User: How can a nanobody cover the greasy side chains on a surface made mostly of β-strands while also satisfying the charged and polar groups among them? The target is a Pop8-like domain-containing ribonuclease P/MRP subunit from Yarrowia.

Target sequence: MHSKVVTQPEWSYFELELTTENNRSQGSLFDILTWNRTITAALSQLYGQVGEALHFDILQHFFAGKRQACIVRVPSDCRDKFQAAVAGFQGSLDSLGSGDLQCGILVVRVSNSMVGVCGPRRF

Starting nanobody: QVQLQESGGGLVQPGGSLRLSCAASGDISNIVILGWYRQSPGKQRELVATILIVDSPPHVYSVKGRFTISRENAKNAWYLQMNSLKPEDTGVYYCHALSEDLRQSWGQGTQVTVSS

A model of the two together, with the target as the first chain:
């Protein structure tokens, strides 16, 4: 037993925002499938088909000011891989009828706490 | 099961304020997200404010700057303070909780009407 060892949380939680070229309008609020497709594209862009198999759950999606935003969780052992893929994403919003609008993802926040999410003895 | 109960809705003049309360009971230990949504006539339910309580400290997010969500640590309750109310804020306001197993819980809704 190591009383000072910090146990990695089972889940890591991310707040993501969609960024657009020259901060252009992002249209109407995404449905959850659009966020799913966008995140999957980011994972595929960096890791190919292996990235497409990385598990994530989109918990909430909304506008943060003028930007689309979501809260998503991933298994904690995939946190760094997920972060690298979404932070490096470069894509397009053609599918939303906005023309050839370049976009990326900003990682606004990553969960650092086990207390709110860990184990049966805390939940 | 988590049970949620809103209170504090009503009729208010433009420019006025209201404070909505959400009381939670039941199995609340597994909640990871708290929130307030609203549904205006003829529109889809939309997020108004949320707290991601898995962070330390919890991360608070308000979609509109006139609205502030808050939580009291010693109570199973959270609040929506709505200031400078406008007619377009009229709608049914729902409190919302998301559990770690992805189960959502909703209150019954409280009517807010902003009319002169």
């Amino acid at each position: 037993m190591h009383s000072k060892v910090v146990t990695q949380p089972e889940w890591s939680y991310f707040e993501l925002e969609l960024t657009t070229e020259n901060n252009r309008s992002q249209g109407s609020l995404f449905d959850i499938l659009t966020w799913n497709r966008t995140i999957t594209a980011a994972l595929s862009q960096l890791y190919g088909q292996v990235g497409e198999a990385l598990h994530f759950d989109i918990l909430q999606h909304f506008f943060a000011g003028k930007r689309q935003a979501c809260i998503v969780r991933v298994p904690s052992d995939c946190r760094d891989k997920f972060q690298a893929a979404v932070a490096g994403f470069q894509g397009s919003l053609d599918s939303l009828g906005s023309g050839d609008l370049q976009c990326g993802i900003l990682v606004v926040r990553v969960s650092n706490s086990m207390v709110g999410v860990c184990g049966p003895r805390r939940f | 099961q988590v049970q949620l109960q809103e209170s504090g809705g009503g009729l208010v003049q433009p420019g006025g304020s209201l404070r909505l309360s959400c009381a939670a009971s039941g199995d609340i230990s597994n909640i990871v997200i708290l929130g307030w949504y609203r549904q205006s006539p003829g529109k889809q339910r939309e997020l108004v404010a949320t707290i991601l309580i898995v962070d330390s400290p919890p991360h608070v997010y308000s979609v509109k700057g006139r609205f502030t969500i808050s939580r009291e640590n010693a109570k199973n309750a959270w609040y929506l303070q709505m200031n400078s109310l406008k007619p377009e804020d009229t709608g049914v306001y729902y409190c919302h909780a998301l559990s770690e197993d992805l189960r959502q819980s909703w209150g019954q809704g409280t009517q807010v009407t902003v009319s002169s």

Reply: Every structure and binding effect here comes from computation, not measurement. Numbering runs sequentially along each chain, without an antibody scheme. Changes are always in the binder, and each trial modifies the best design so far and is compared with it.

User: Would Asp55→Glu with Leu102→Gly be a gain or a loss for binding?

Reply: A large predicted loss. In CDR2, Asp55 forms a salt bridge with target Arg109 and a hydrogen bond to Ser111. In CDR3, Leu102 rests against target Asp57 and Arg73. Glutamate lengthens the acid and glycine removes a side chain, but the variant has no reliable pose to show which matters.

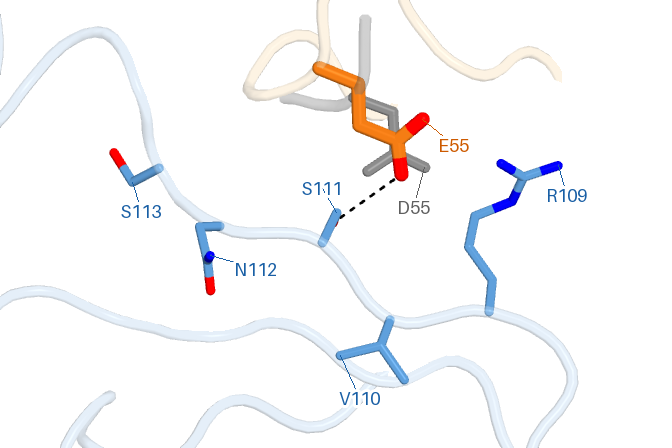
Asp55→Glu near target Arg109 and Ser111, with the old side chain gray, the new one orange and target residues blue. Each close-up shows one of several predicted models, with close polar atoms joined by dashes; the text goes by what most predictions agree on, which may be fewer bonds.

User: Can Val32→Ile be regarded as beneficial?

Reply: Yes, it is predicted to help, and it is carried forward. In CDR1, valine only grazes target Tyr13, whereas isoleucine also brushes Leu59 and Arg73. The extra carbon may fill a little space at the interface.

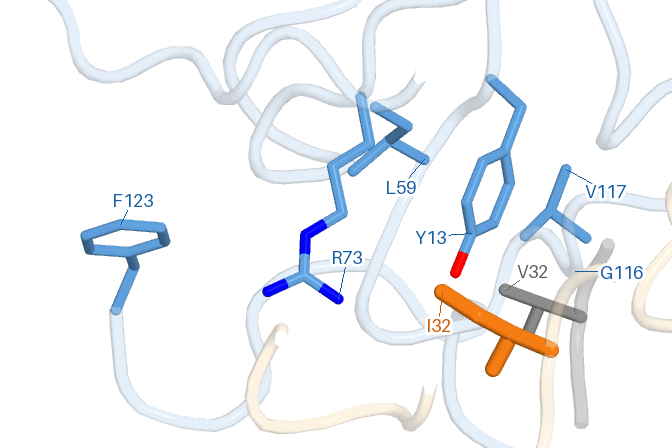
Val32→Ile beside target Tyr13, Leu59 and Arg73.

User: Would the Leu98→Ser variant bind less well than the best design so far?

Reply: Yes, much less well in the prediction. Leu98, in CDR3, lies against target Leu59, while serine makes no lasting contact. Binder Tyr37 also loses its hydrogen bond to target Gln60. Serine is probably too small and polar to cover a leucine.

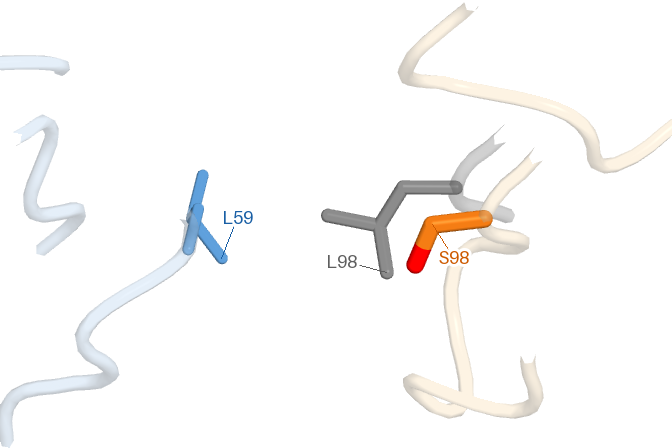
Leu98→Ser opposite target Leu59.

User: True or false: Ile32→Leu with Thr50→Gln would boost affinity.

Reply: False; predicted affinity falls sharply. Leu32 keeps the light contacts of isoleucine. In CDR2, Thr50 both hydrogen-bonds to target Gln60 and nestles against it, whereas glutamine keeps only the bond. That suggests a poorer fit, though either change could be responsible.

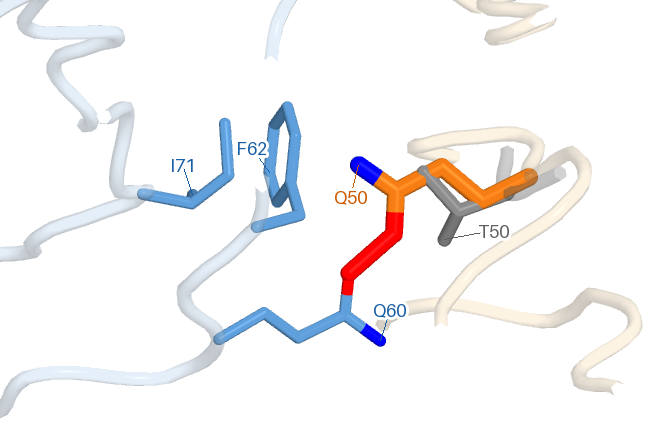
Thr50→Gln near target Gln60, Phe62 and Ile71.

User: Does Leu98→Asn hurt binding?

Reply: Yes, it is predicted to hurt. Asparagine trades packing against target Leu59 for a hydrogen bond to that residue's backbone, which apparently does not repay the lost hydrophobic contact.

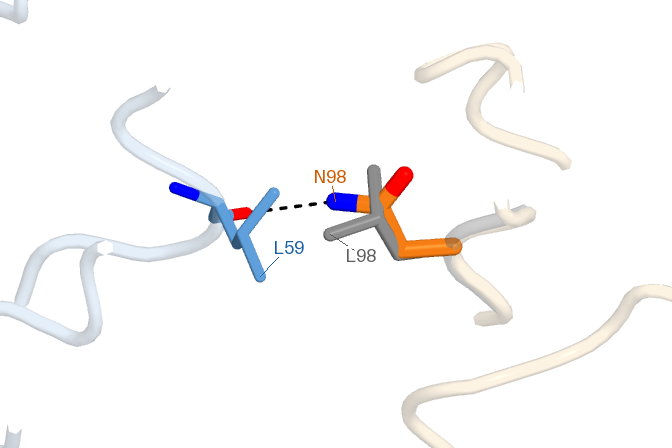
Leu98→Asn at target Leu59, with the old binder laid onto the new pose.

User: Is Ile32→Leu with Leu98→Phe a gain or a loss?

Reply: A heavy predicted loss. Both original residues touch target Leu59, so different branching and a bulky ring might crowd that spot. With no dependable pose, this remains a guess.

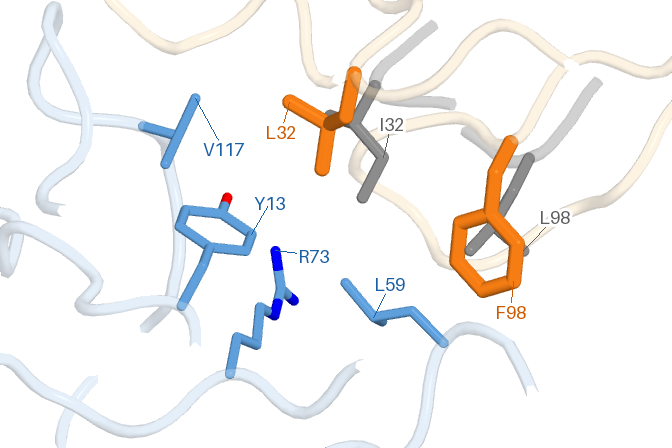
Ile32→Leu and Leu98→Phe around target Tyr13, Leu59 and Arg73.

User: Can Leu52→Tyr with Glu100→Gln be considered beneficial?

Reply: No, it is predicted to be strongly detrimental. Leu52, in CDR2, sits against target Tyr13. Glu100, in CDR3, bonds through its backbone to target Arg73 but lies near the like-charged Glu10. Glutamine would remove that repulsion, yet the pair yields no convincing pose, and the two effects cannot be separated.

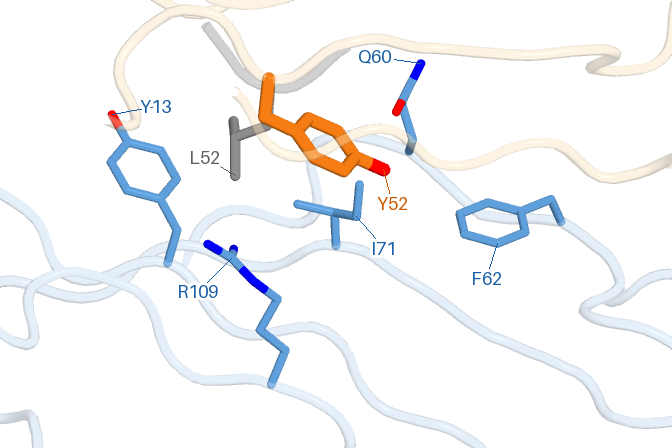
Leu52→Tyr near target Tyr13 and Ile71, with the variant laid onto the earlier design's pose.

User: Would the Val54→Ala variant bind less well?

Reply: No, it is predicted to bind better, and it joins Ile32 in the best design so far. This CDR2 residue still contacts target Tyr13. Meanwhile, binder Ile32 settles against target Leu59, and binder Glu100 gains a salt bridge with target Arg73. The smaller side chain may let the binder seat more snugly.

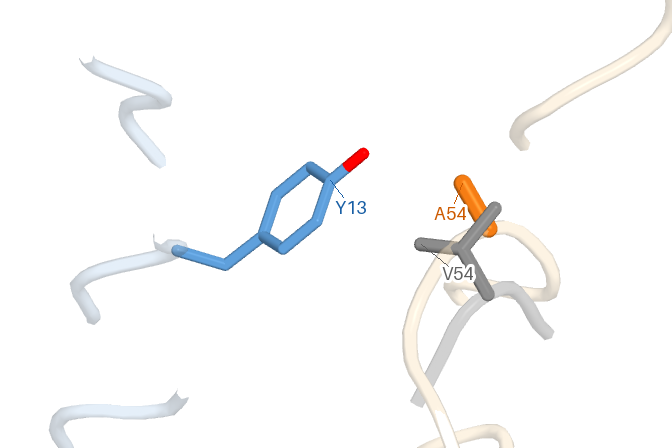
Val54→Ala beside target Tyr13.

User: True or false: Thr50→Leu with Leu52→Phe would raise affinity.

Reply: False; modelled affinity drops steeply. Leu50 cannot make threonine's hydrogen bond to target Gln60 and contacts Ile71 instead, while Phe52 stays on target Tyr13. Binder Ile33 loses touch with target Gln60, and the Glu100 salt bridge breaks. Together, the larger residues seem to disturb the fit.

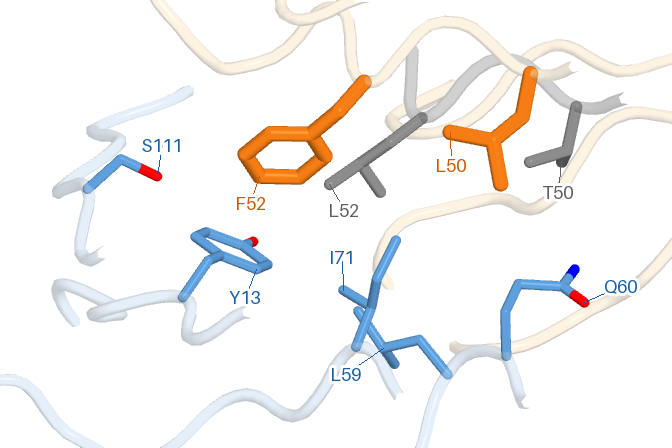
Thr50→Leu and Leu52→Phe among target Tyr13, Gln60 and Ile71.

User: Does Leu98→Asn hurt now that Ala54 is present?

Reply: Yes, predicted binding weakens again. Asparagine makes the same exchange of packing for a backbone hydrogen bond at target Leu59. Binder Leu47, Asp55 and Val63 gain contacts with target Gln60, Ser111 and Phe62 respectively, apparently without compensating.

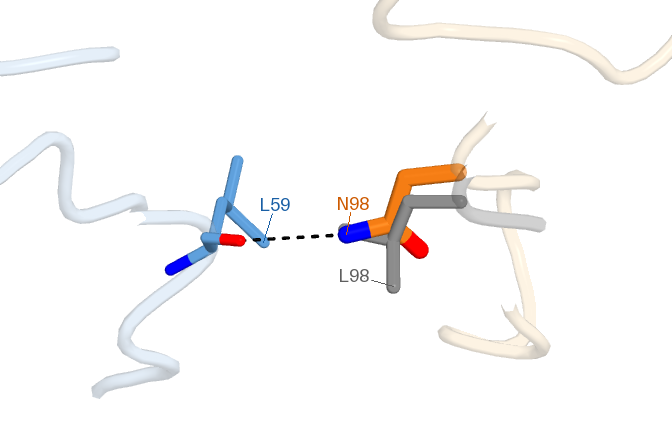
Leu98→Asn next to target Leu59.

User: Would Leu52→Phe alone be a gain or a loss?

Reply: A large predicted loss. The ring meets target Tyr13 as leucine does, but binder Ile32 leaves target Leu59 and the Glu100 salt bridge disappears. In this loop, the added bulk may shift the binder.

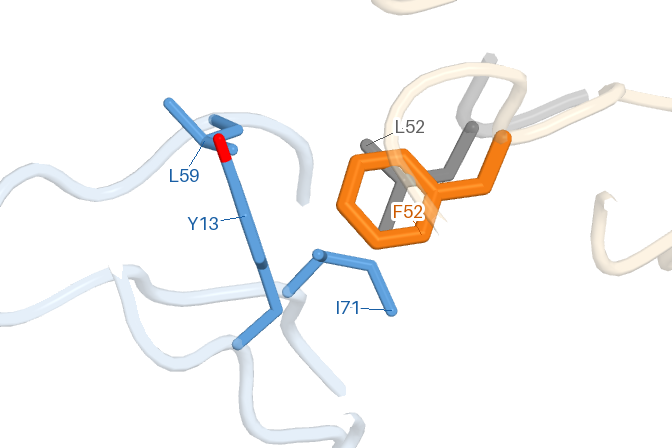
Leu52→Phe near target Tyr13, Leu59 and Ile71.

User: Can His59→Gln with Leu102→Tyr be regarded as helpful?

Reply: No, it is predicted to be very harmful. Binder His59, in CDR2, leans on and hydrogen-bonds to target Arg109, while Leu102 contacts target Asp57. One ring is removed and another added, and without a trustworthy pose the contacts offer no explanation.

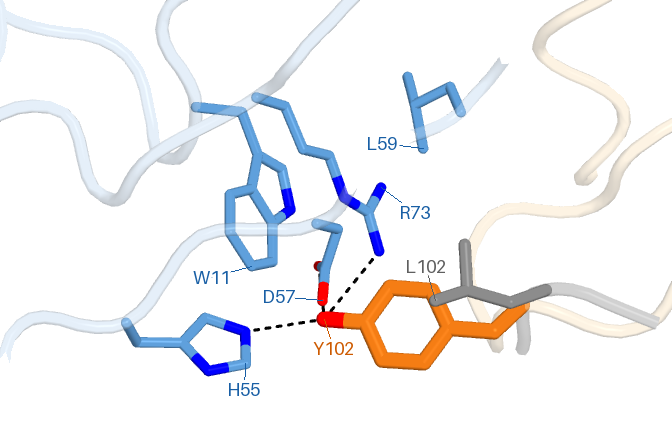
Leu102→Tyr near target Asp57, Leu59 and Arg73.

User: Would a variant with Ile31→Leu and Leu52→Phe bind less well?

Reply: Yes, far less well by prediction. Position 31, in CDR1, has no stable target contact either way. Phe52 moves from target Tyr13 to Ile71, and binder Ile32 loses target Leu59. Binder Glu100 gives up its salt bridge and approaches target Glu10. This resembles the disruption with Phe52 alone.

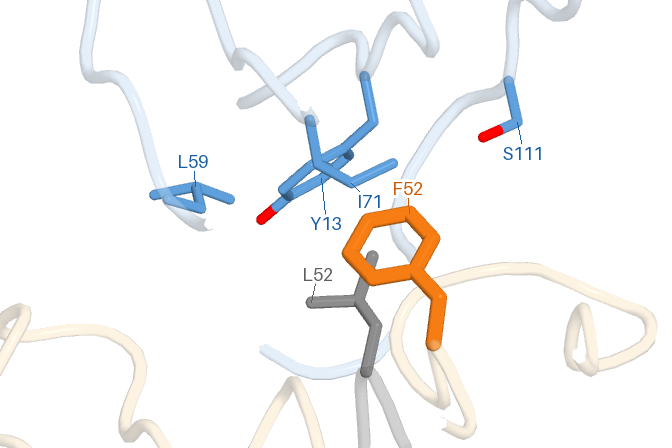
Leu52→Phe with target Tyr13, Ile71 and Ser111.

User: True or false: Asp55→Asn with Leu102→Arg would improve affinity.

Reply: False; computed affinity falls a long way. Neutral Asn55 keeps the hydrogen bond to target Ser111 but loses the salt bridge with Arg109. Arg102 pairs with target Asp57 and touches Leu59, but also nears the positive Arg73. Either electrostatic cost might outweigh the gains, which include a backbone bond between binder Ala54 and target Met114.

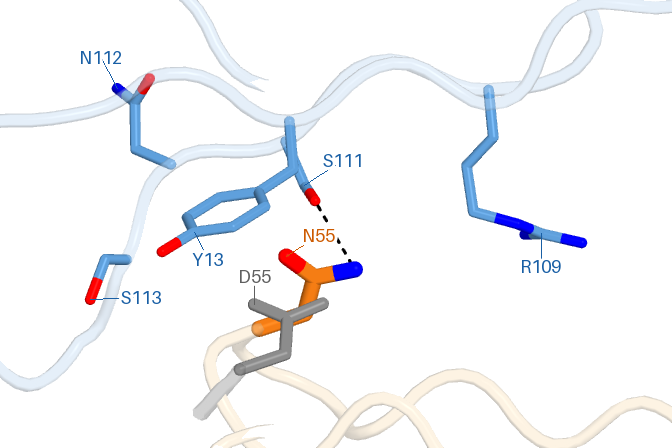
Asp55→Asn near target Arg109, Ser111 and Asn112.

User: Does Ala54→Arg hurt binding?

Reply: Yes, badly, according to the prediction. Arginine still contacts target Tyr13, but binder Ile32 comes off target Leu59. Since alanine also outperforms valine, this position seems to suit a small side chain.

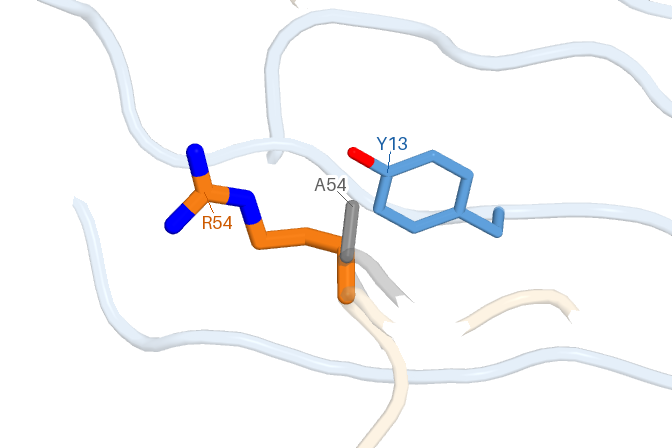
Ala54→Arg beside target Tyr13.

User: Is Leu52→Gln a gain or a loss?

Reply: A large predicted loss, with no well-defined pose. Glutamine puts a polar amide where leucine covers target Tyr13, plausibly sacrificing a hydrophobic contact.

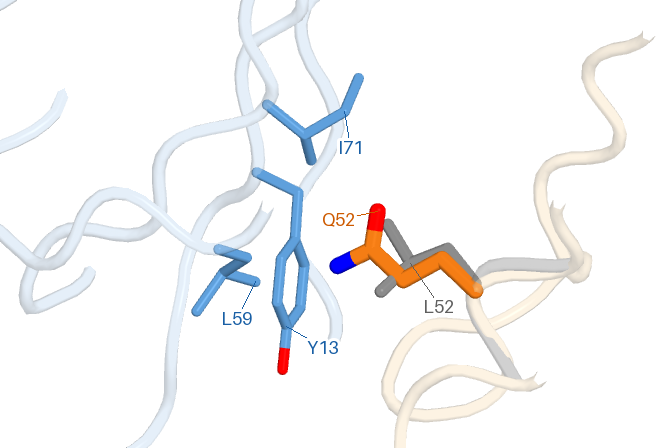
Leu52→Gln near target Tyr13, Leu59 and Ile71, with the variant laid onto the earlier design's pose.

User: Can Ala54→Arg with Leu98→Met be regarded as beneficial?

Reply: No, it is predicted to be highly detrimental. Arg54 stays on target Tyr13 and Met98 on target Leu59, but Ile32's packing and Glu100's salt bridge are lost. Arg54 does badly alone, so this says little about methionine.

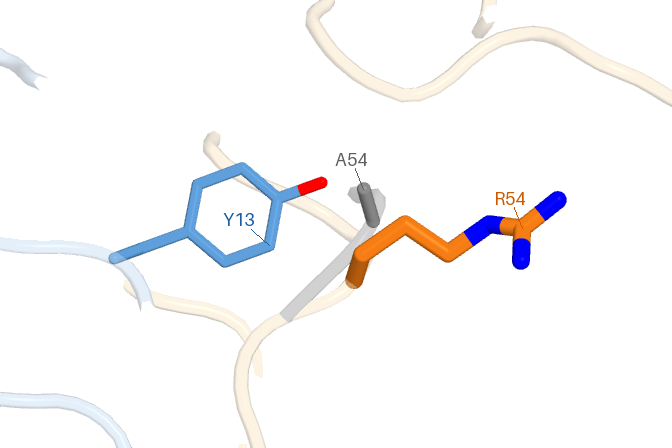
Ala54→Arg against target Tyr13.

User: Would a variant with Leu52→Phe and Ser56→Gly bind less well?

Reply: No, it is predicted to bind better, and both changes are kept. Phe52 now spans target Tyr13, Glu15 and Ile71. Ser56 has no steady contact, and glycine merely skims target Arg109. Binder Asp55 trades its salt bridge for a backbone bond with target Asn112. Binder Ile32 shifts from target Leu59 to Tyr13, which Ala54 releases, and binder Leu47 gains contact with target Gln60.

Because Phe52 alone does poorly, glycine's flexibility may let CDR2 accommodate the ring. Gly56 is not tried alone, so its separate effect is unknown.

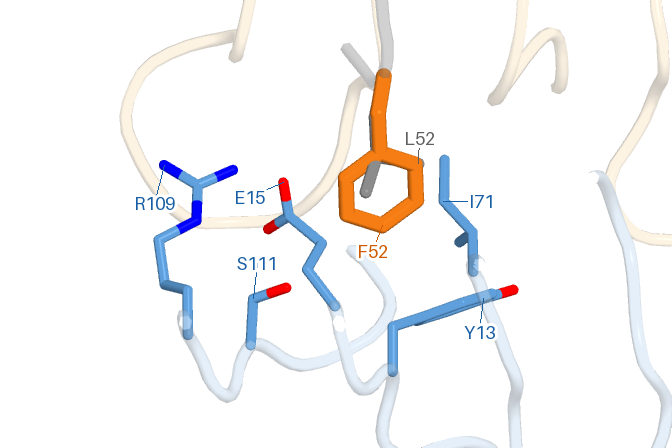
Leu52→Phe among target Tyr13, Glu15 and Ile71, with the old binder laid onto the new pose.

User: True or false: Ile33→Asn with Asp55→Glu would boost affinity.

Reply: False; predicted affinity drops greatly. Ile33, in CDR1, covers target Leu59 and Gln60, while Asp55 hydrogen-bonds to the backbone of target Asn112. Added polarity or a longer acid could upset these contacts, but no credible pose emerges to distinguish them.

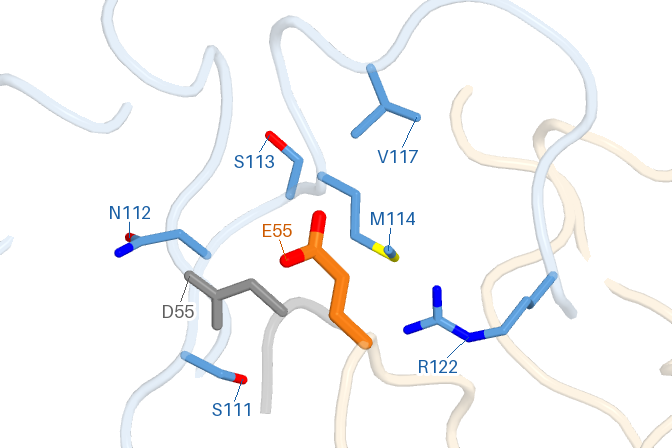
Asp55→Glu near target Ser111, Asn112 and Ser113, with the variant laid onto the earlier design's pose.

User: Which design is best overall?

Reply: The one carrying Val32→Ile, Val54→Ala, Leu52→Phe and Ser56→Gly. It is predicted to bind far better than the start, with a confidently modelled interface.

Its sequence: QVQLQESGGGLVQPGGSLRLSCAASGDISNIIILGWYRQSPGKQRELVATIFIADGPPHVYSVKGRFTISRENAKNAWYLQMNSLKPEDTGVYYCHALSEDLRQSWGQGTQVTVSS

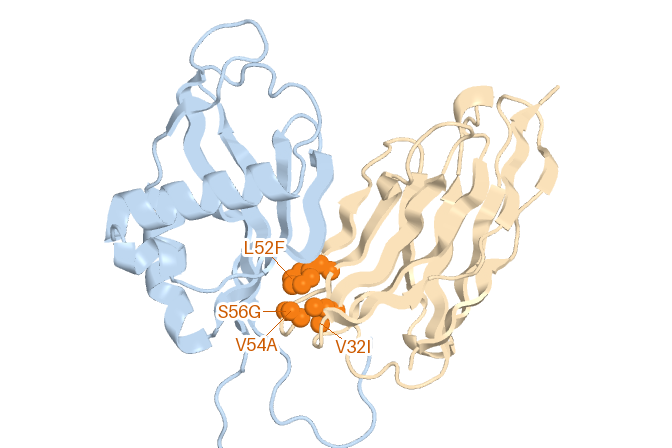
The whole final complex, with the target pale blue, the binder pale orange and side chains that differ from the start as orange spheres.

User: What does this target want from a binder?

Reply: The predictions favor closely fitted hydrophobic cover: binder Ile33 and Leu98 on target Leu59, and Ile32 and Phe52 on target Tyr13. They favor small Ala54, and Phe52 only in the company of Gly56.

Polar partners surround that cover. Binder Tyr37 and Thr50 hydrogen-bond to target Gln60, binder His59 and Tyr61 to target Glu15, and binder Asp55 to the backbone of target Asn112. Binder Glu100 and Leu102 engage target Arg73, while framework Leu47, Tyr61 and Val63 cover target Phe62. These roles rest on modelled contacts, since none of those residues is changed alone.

The predictions argue against serine or asparagine at binder position 98, glutamine at 52, arginine at 54, and a ring at 52 while Ser56 remains.